# Nanobody substitutions against a carboxypeptidase regulatory-like domain protein

The target was a bacterial carboxypeptidase regulatory-like domain-containing protein, possibly a single domain of it. Its modelled binding site spanned several strands and adjoining loops.

Target sequence: MNKLLFAVVFASFLASACSSGGPVNYPVAGEVILDGKPVGNKDDAVIRFETTDNKGNTSESFVVEGKYLVKLTEGNYKVSLTWSKKTGKILKTKIAGPGQESEEIIQMIPVKYGAQSTLKRDISAKNLRHDFDLKSK

Starting nanobody (VHH) sequence: QVQLVESGGGLVQAGGSLRLSCVVSGSISGSSIMGWYRQAPGKQRELVAAITSGGNEKYVDSVKGRFTISKDNAKKTVYLQMNSLKPEDTADYFCNLKNLDGKLIRVWGQGTQVTVSS

The two are predicted to dock like this:
């Protein structure tokens, strides 16, 4: 019995290098999981890619149900995440102006993947899928 | 302090357009998410559109292709261009800021009413 192999032909995302005269942007996608759960719902989670050189380009994408898609040039990037959840507490603080309502939120992402992130990724045309399996410890 | 002031709501015929503005006064530091939410009578407040500090946009499916979120950093203003309005778009529209760095807080504006008549 011969197995029938279905080749899934993905449309090439190799951008035409000459259309704008600048560096080629590649569609980089992946999944973000924290403690086995997909990160983000609607507008509460963001993944940020920042080049590690002093010429510092930054690109961001919402993370929704653990998935993101961002356009990046090739290079080495620091990656950081935010995932904000409300605590249910309504605040009347000096941060919000008079008569305006504010809500307390907390950061679900451990600082080692957020404000103090050490995550690094190399982006190349041959390596456009980048997943993040994160642990809070 | 951060204060959000919405404007641009009103009564419009179905198929018409409105542009909502949200002026931010005070300091915005670091990364933030700005957004528009809406609340129809008897319903929960729902996301309409959001924009990151880097300009990445997100829309709820029911408004894709009709609504556009944008910002003008020099004017500290976030816009919602609403085209091809439908009666089901009738709601109070609220501007929203989430601060991603420093003090972790979400701030709401006072809202602006949009009414779409058939």
């Amino acid at each position: 019995m011969n197995k029938l192999l279905f080749a899934v032909v993905f449309a090439s995302f190799l951008a035409s290098a000459c259309s704008s005269g600048g560096p080629v942007n590649y569609p980089v996608a992946g999944e973000v999981i924290l403690d086995g759960k997909p990160v983000g719902n609607k507008d509460d989670a963001v993944i940020r890619f920042e080049t590690t050189d002093n010429k510092g380009n930054t690109s961001e994408s919402f993370v929704v149900e653990g998935k993101y898609l961002v356009k990046l040039t090739e290079g080495n990037y620091k990656v950081s995440l935010t995932w904000s959840k409300k605590t249910g507490k309504i605040l009347k603080t000096k941060i919000a102006g008079p008569g305006q309502e504010s809500e307390e939120i907390i950061q679900m992402i451990p600082v080692k993947y957020g404000a103090q992130s050490t995550l690094k990724r190399d982006i190349s045309a041959k390596n456009l899928r980048h997943d993040f399996d994160l642990k809070s410890k | 302090q951060v204060q959000l002031v919405e404007s641009g709501g009103g009564l419009v015929q179905a198929g018409g357009s409105l542009r909502l503005s949200c002026v931010v006064s005070g300091s915005i530091s670091g990364s933030s998410i700005m957004g528009w939410y809406r609340q129809a009578p008897g319903k929960q407040r729902e996301l309409v559109a959001a924009i990151t500090s880097g300009g990445n946009e997100k829309y709820v499916d029911s408004v894709k292709g009709r609504f556009t979120i944008s910002k003008d950093n020099a004017k500290k203003t976030v816009y919602l261009q609403m085209n091809s309005l439908k009666p089901e778009d009738t709601a109070d529209y609220f501007c929203n800021l989430k601060n991603l760095d420093g003090k972790l807080i979400r701030v709401w504006g006072q809202g602006t009413q949009v009414t779409v008549s058939s």

Numbering runs sequentially along each chain, without an antibody scheme. The binder's CDR1 and CDR2 met a patch around target Val46, Glu60 and Phe62. Its CDR3 paired with the target strand around Glu103, and its N-terminus lay along the target loop from Ile95 to Gln100.

Each round was built on, and compared with, the best design so far. Every structure, gain, loss and neutral result here was computed rather than measured.

## Round 1: Ser31Thr + Ile105Leu

Binder Ser31 in CDR1 grazed target Arg48, while binder Ile105 in CDR3 rested against target Leu91, Ile95 and Ser102. Computed binding stayed about level, and the pair was not kept. Thr31 remained marginal, Leu105 made only glancing contacts, and binder Val2 lost its backbone hydrogen bonds to the target loop. New CDR2 packing may have compensated.

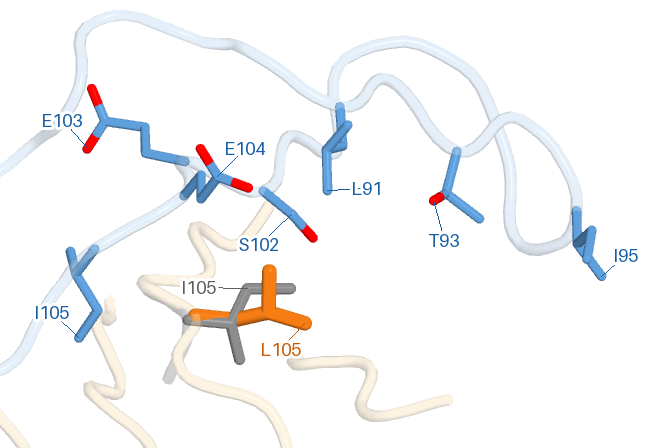
Binder Ile105Leu is shown near target Leu91, Ile95 and Ser102, with the old side chain gray, the new one orange and target residues blue. Only one of the repeated predictions is pictured each time, with dashes for its possible hydrogen bonds; the discussion ignores those that don't recur across predictions.

## Round 2: Lys58Ile + Ile105Tyr

Binder Lys58 in CDR2 touched target Lys42, Phe62 and Val64, and binder Ile105 touched target Leu91, Ile95 and Ser102. The pair was predicted to strengthen binding and was carried forward. Ile58 retained target Lys42 and Phe62, while Tyr105 retained only Ile95. Removing a positive charge beside target Lys42 plausibly helped, although neither substitution was tested alone.

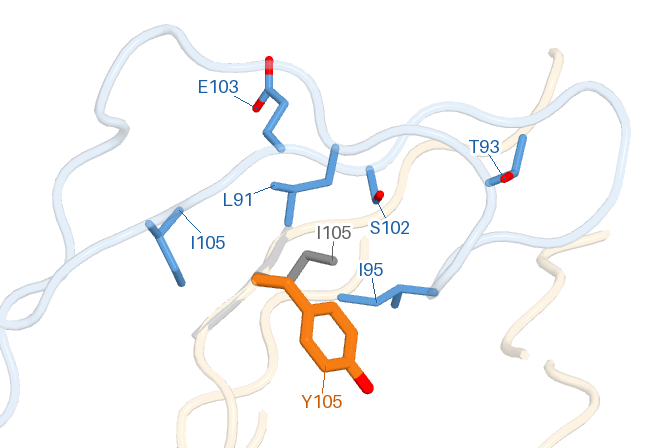
Binder Ile105Tyr is shown with target Leu91, Ile95 and Ser102.

## Round 3: Ile33Lys + Thr52Val

Binder Ile33 in CDR1 covered target Val46 and Phe62. Binder Thr52 in CDR2 touched target Phe62 and hydrogen-bonded to Glu60. The variant underperformed in silico and was dropped. Lys33 traded its packing for a salt bridge to target Glu60, and Val52 packed without the hydrogen bond. The new charge pair probably could not repay the lost hydrophobic cover.

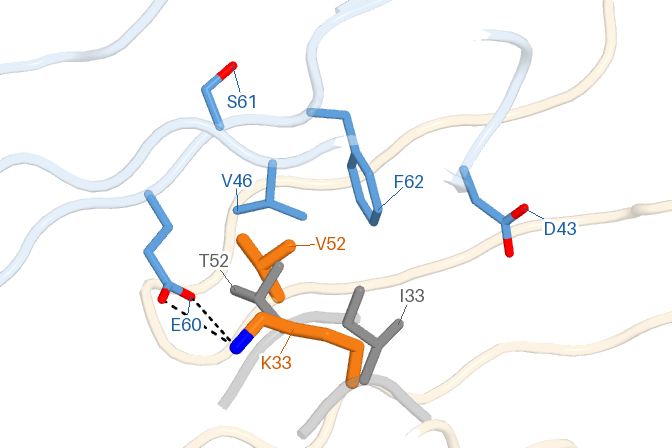
Binder Ile33Lys + Thr52Val is shown with target Val46, Glu60 and Phe62.

## Round 4: Thr52Pro + Gly54Val

In CDR2, binder Thr52 and the backbone of Gly54 both hydrogen-bonded to target Glu60. The calculation showed no real preference, so neither substitution was retained. Pro52 kept its packing but lost the hydrogen bond, while Val54 added contact with target Thr58, Ser59 and Glu60. These effects may have cancelled.

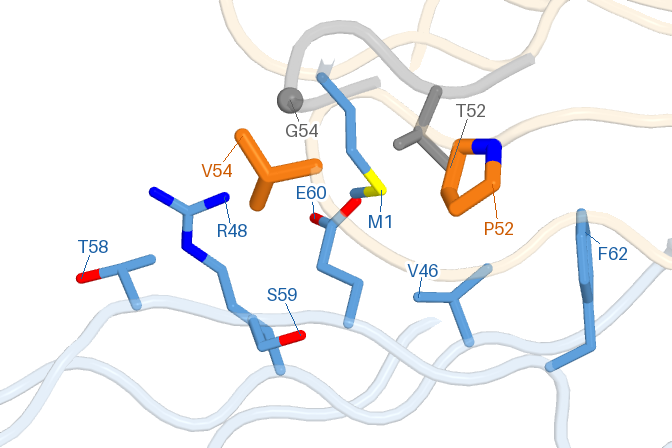
Binder Thr52Pro + Gly54Val appears beside target Thr58, Ser59, Glu60 and Phe62.

## Round 5: Ile58Val + Arg106Pro

Binder Ile58 lay against target Lys42 and Phe62. Binder Arg106 in CDR3 held target Glu103 through backbone pairing and a salt bridge, close to target Lys86. Computed binding went down sharply, and the pair was discarded.

Val58 lost target Lys42, and Pro106 only leaned on target Ile105. The binder shifted, and its Val2 lost its backbone bonds. Proline has no amide hydrogen to donate, so broken strand pairing was a likely cause.

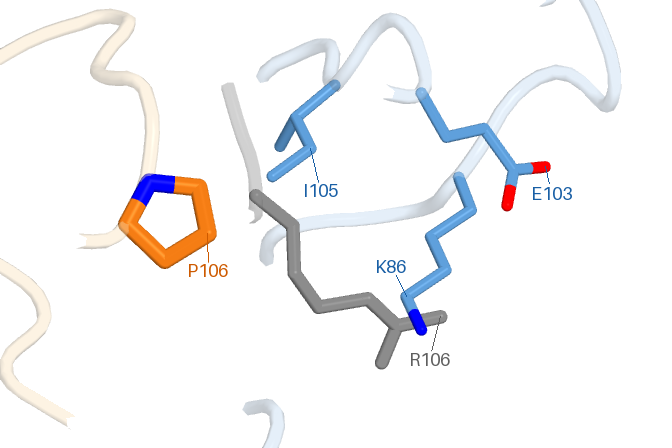
Binder Arg106Pro is shown with target Lys86, Glu103 and Ile105.

## Round 6: Gly55Ala + Val107His

Binder Gly55 in CDR2 brushed target Glu60, and binder Val107 in CDR3 sat against target Ala96. Predicted binding was essentially unchanged, and the pair was set aside. Ala55 made no lasting contact, while His107 exchanged target Ala96 for packing and a hydrogen bond with target Ser102, apparently an even trade.

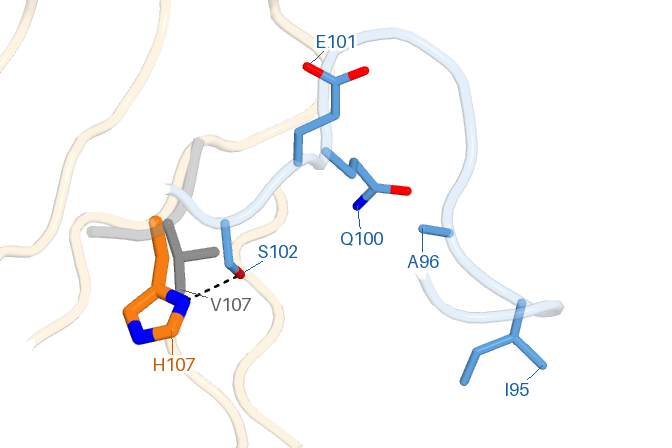
Binder Val107His appears beside target Ala96 and Ser102.

## Round 7: Ile33Lys + Leu104Val

Binder Ile33 contacted target Val46 and Phe62, while binder Leu104 in CDR3 spanned target Ile105, Ile106 and Gln107. The pair was disfavored by the calculation and dropped. Lys33 lost target Phe62, and the shorter Val104 lost target Gln107. This second setback with Lys33 suggested that the patch preferred a hydrophobic partner, though neither round isolated it.

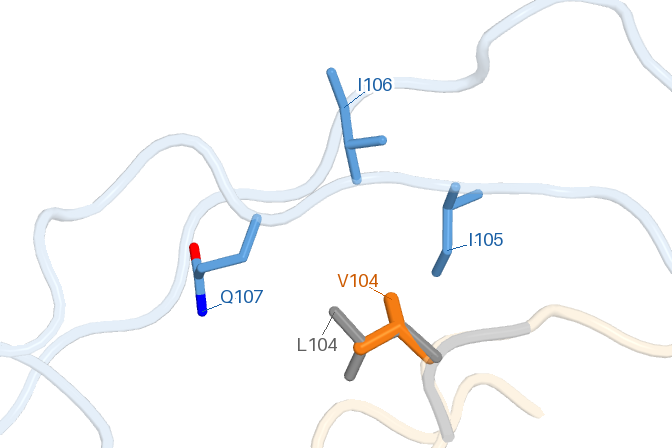
Binder Leu104Val is shown with target Ile105, Ile106 and Gln107.

## Round 8: Ser31Arg + Arg106Ser

Binder Ser31 had no stable target contact. Binder Arg106 formed its salt bridge with target Glu103 near the positive target Lys86. This variant outperformed in silico and became the best design so far.

Arg31 hydrogen-bonded to target Ser80 and lay against target Arg48 despite their like charges. Ser106 gave up the salt bridge but preserved backbone pairing with target Glu103. The gain may have come from CDR1's longer reach, less repulsion at target Lys86, or both.

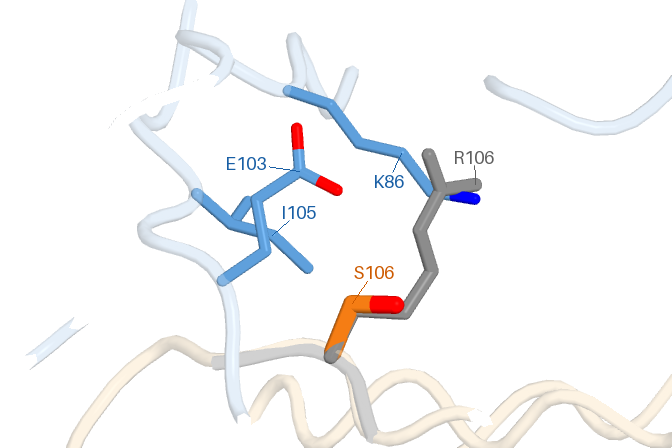
Binder Arg106Ser is shown with target Lys86, Glu103 and Ile105.

## Round 9: Gly54Phe + Asn56Gly

In CDR2, binder Gly54 offered target Glu60 a backbone hydrogen bond. Binder Asn56 touched target Glu60 and Ser61 and bonded to the Phe62 backbone. Computed binding went up, and both substitutions were kept.

Phe54 spread over target Arg48, Thr58, Ser59 and Glu60, and both new residues paired with the backbone of that glutamate. The ring probably supplied broad packing, while a flexible Gly56 may have let the loop settle.

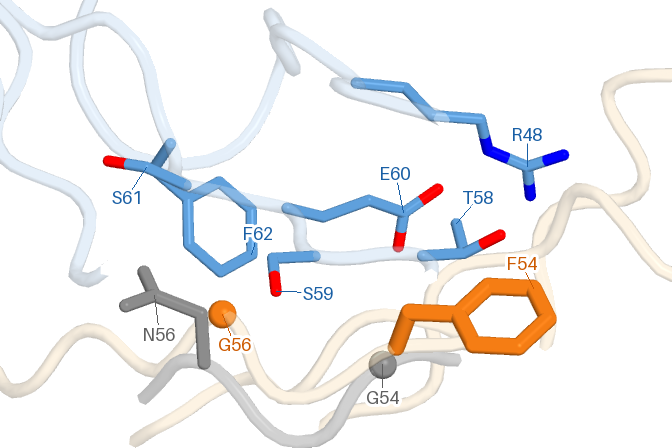
Binder Gly54Phe + Asn56Gly appears beside target Arg48 and Thr58 through Phe62.

## Round 10: Ile51Asn + Val107Leu

Binder Ile51 in CDR2 scarcely reached target Phe62, and binder Val107 touched target Ala96 and Ser102. The pair was predicted to weaken binding greatly and was rejected. Leu107 kept the same partners, Asn51 had no steady one, and binder Gly30 and Arg31 lost target Arg48. Position 51 usually faces a nanobody's core, so a polar residue there may have unsettled the neighboring loops.

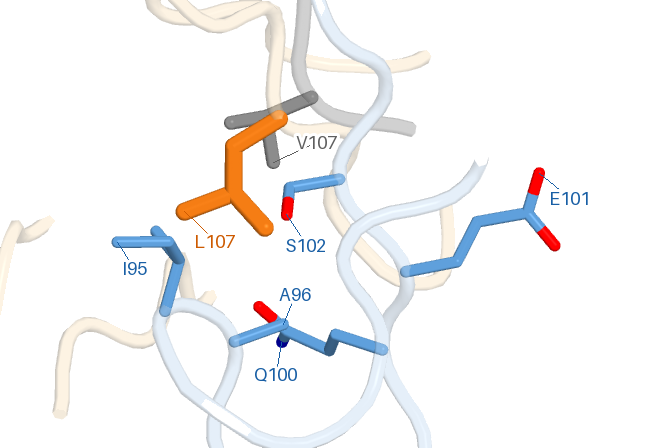
Binder Val107Leu is shown with target Ala96 and Ser102.

## Round 11: Gly30Ser + Thr52Ser

The backbone of binder Gly30 in CDR1 bonded to target Arg48, and binder Thr52 contacted target Val46, Glu60 and Phe62. The result was neutral in silico, and the pair was not adopted. Ser30 preserved the backbone bond, and Ser52 still hydrogen-bonded to target Glu60, which probably explained the tolerance.

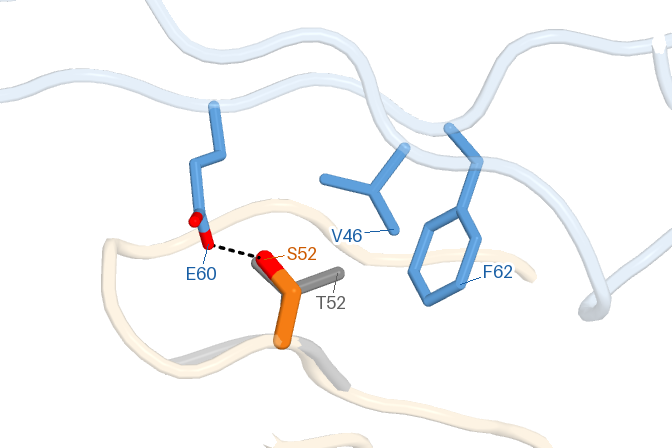
Binder Thr52Ser appears beside target Val46, Glu60 and Phe62.

## Round 12: Lys103Gln + Leu104Ile

In CDR3, binder Lys103 rested on target Ile95, and binder Leu104 on target Ile105 through Gln107. Computed binding held steady, leaving the best design so far in place. Gln103 kept its contact, suggesting that the charge was dispensable. Ile104 reached only target Ile105, which binder Lys98 now also touched.

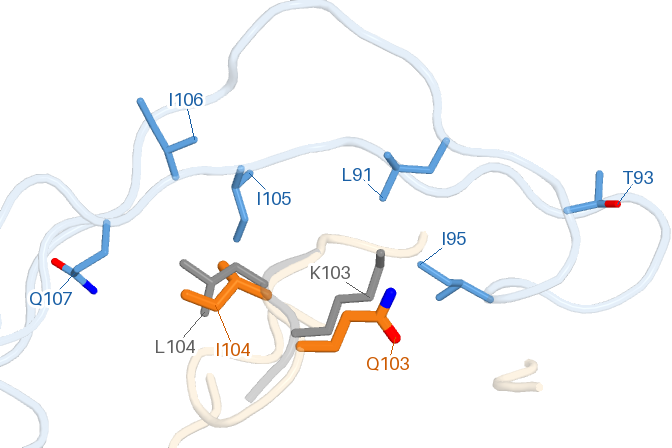
Binder Lys103Gln + Leu104Ile is shown with target Ile95 and Ile105 through Gln107.

## Round 13: Phe54His + Glu57Met

Binder Phe54 covered target Arg48 and Thr58 through Glu60, while binder Glu57 in CDR2 skimmed target Phe62. The calculation rated the variant about equal, and it was not kept. His54 maintained the strand contacts and hydrogen-bonded to target Arg48, while Met57 stayed peripheral. One flat ring seemed able to replace another.

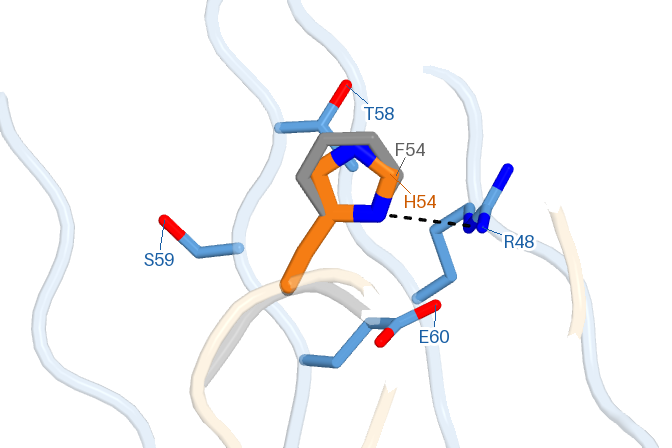
Binder Phe54His is shown with target Arg48, Thr58, Ser59 and Glu60.

## Round 14: Phe54Asn + Leu100Phe

Binder Phe54 lay across target Arg48 and the Glu60 strand, and binder Leu100 in CDR3 touched target Thr82. Computed binding went down, so the pair was dropped. Asn54 hydrogen-bonded to target Arg48 but lost Thr58 and Ser59, while Phe100 moved onto target Ser84 and Ile105. Either the missing ring at 54 or the added bulk at 100 could have been responsible.

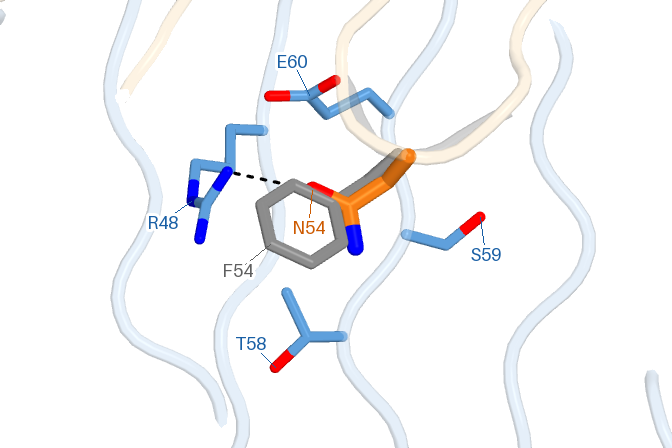
Binder Phe54Asn appears beside target Arg48, Thr58, Ser59 and Glu60.

## Round 15: Gly30Val + Ser53His

Binder Gly30 and Ser53 made backbone hydrogen bonds to target Arg48 and Glu60, respectively. Predicted binding hardly moved, and neither substitution was retained. Val30 kept its bond, presumably because it needed no particular side chain. His53 only grazed target Glu60, and binder Phe54 lost some strand contacts. The contacts did not explain why this cost so little.

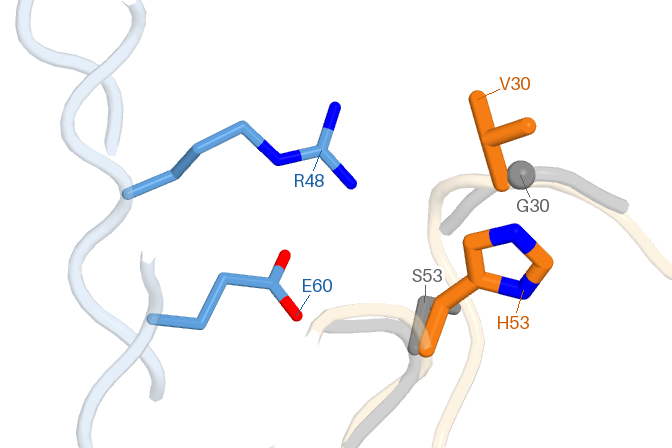
Binder Gly30Val + Ser53His is shown with target Arg48 and Glu60.

## Round 16: Arg31Tyr + Phe54Arg

Binder Arg31 engaged target Arg48 and Ser80, and binder Phe54 bridged target Arg48 and the Glu60 strand. The variant underperformed in silico and was discarded. Tyr31 hydrogen-bonded to target Arg48 but lost Ser80, while Arg54 lost target Arg48 and Ser59. A flexible, positive side chain probably suited this surface less than a ring, though position 31 may have contributed.

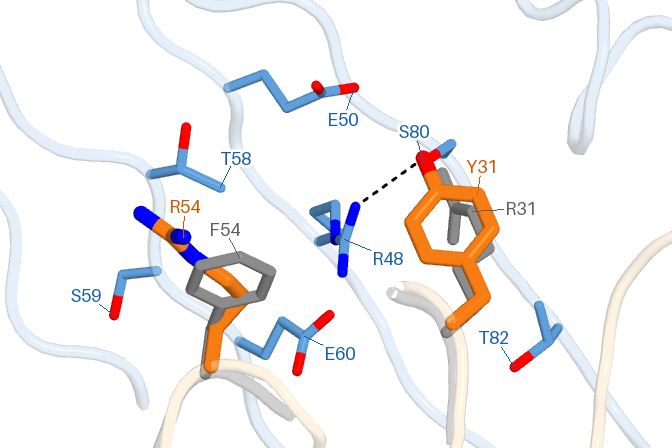
Binder Arg31Tyr + Phe54Arg is shown with target Arg48, Thr58, Glu60 and Ser80.

## Ser31Arg + Gly54Phe + Asn56Gly + Lys58Ile + Ile105Tyr + Arg106Ser

The best design overall combined the substitutions from rounds 2, 8 and 9. It was predicted to bind far better than the starting nanobody, and its interface was modelled with confidence.

Final sequence: QVQLVESGGGLVQAGGSLRLSCVVSGSISGRSIMGWYRQAPGKQRELVAAITSFGGEIYVDSVKGRFTISKDNAKKTVYLQMNSLKPEDTADYFCNLKNLDGKLYSVWGQGTQVTVSS

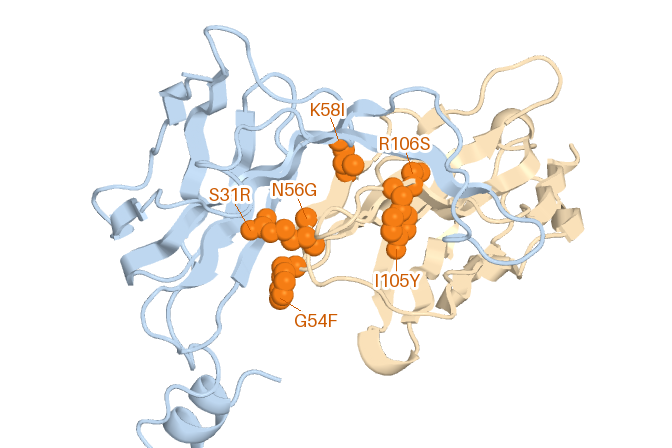
The final complex is shown with the target pale blue, the binder pale orange and side chains that differ from the start as orange spheres.

## What the predictions favored

Backbone hydrogen bonds carried much of the modelled interface: binder Val2 and Leu4 bound the target's Ile95 to Gln100 loop, binder position 106 paired with target Glu103, and CDR2 gathered around target Glu60. Binder Tyr37 and Lys98 held target Asp43 but were never varied.

Because substitutions came in pairs, individual preferences remained inferences. On the binder, the predictions favored hydrophobic side chains at 33 and 58 against target Phe62, a flat ring at 54 with glycine at 56, arginine at 31 reaching target Ser80, tyrosine at 105 against target Ile95, and a small neutral residue at 106. Positions 30, 52 and 103 tolerated some variation.

The predictions argued against lysine at 33, asparagine at the probably buried position 51, asparagine or arginine in place of the ring at 54, and proline at 106, where the binder's backbone paired with the target strand.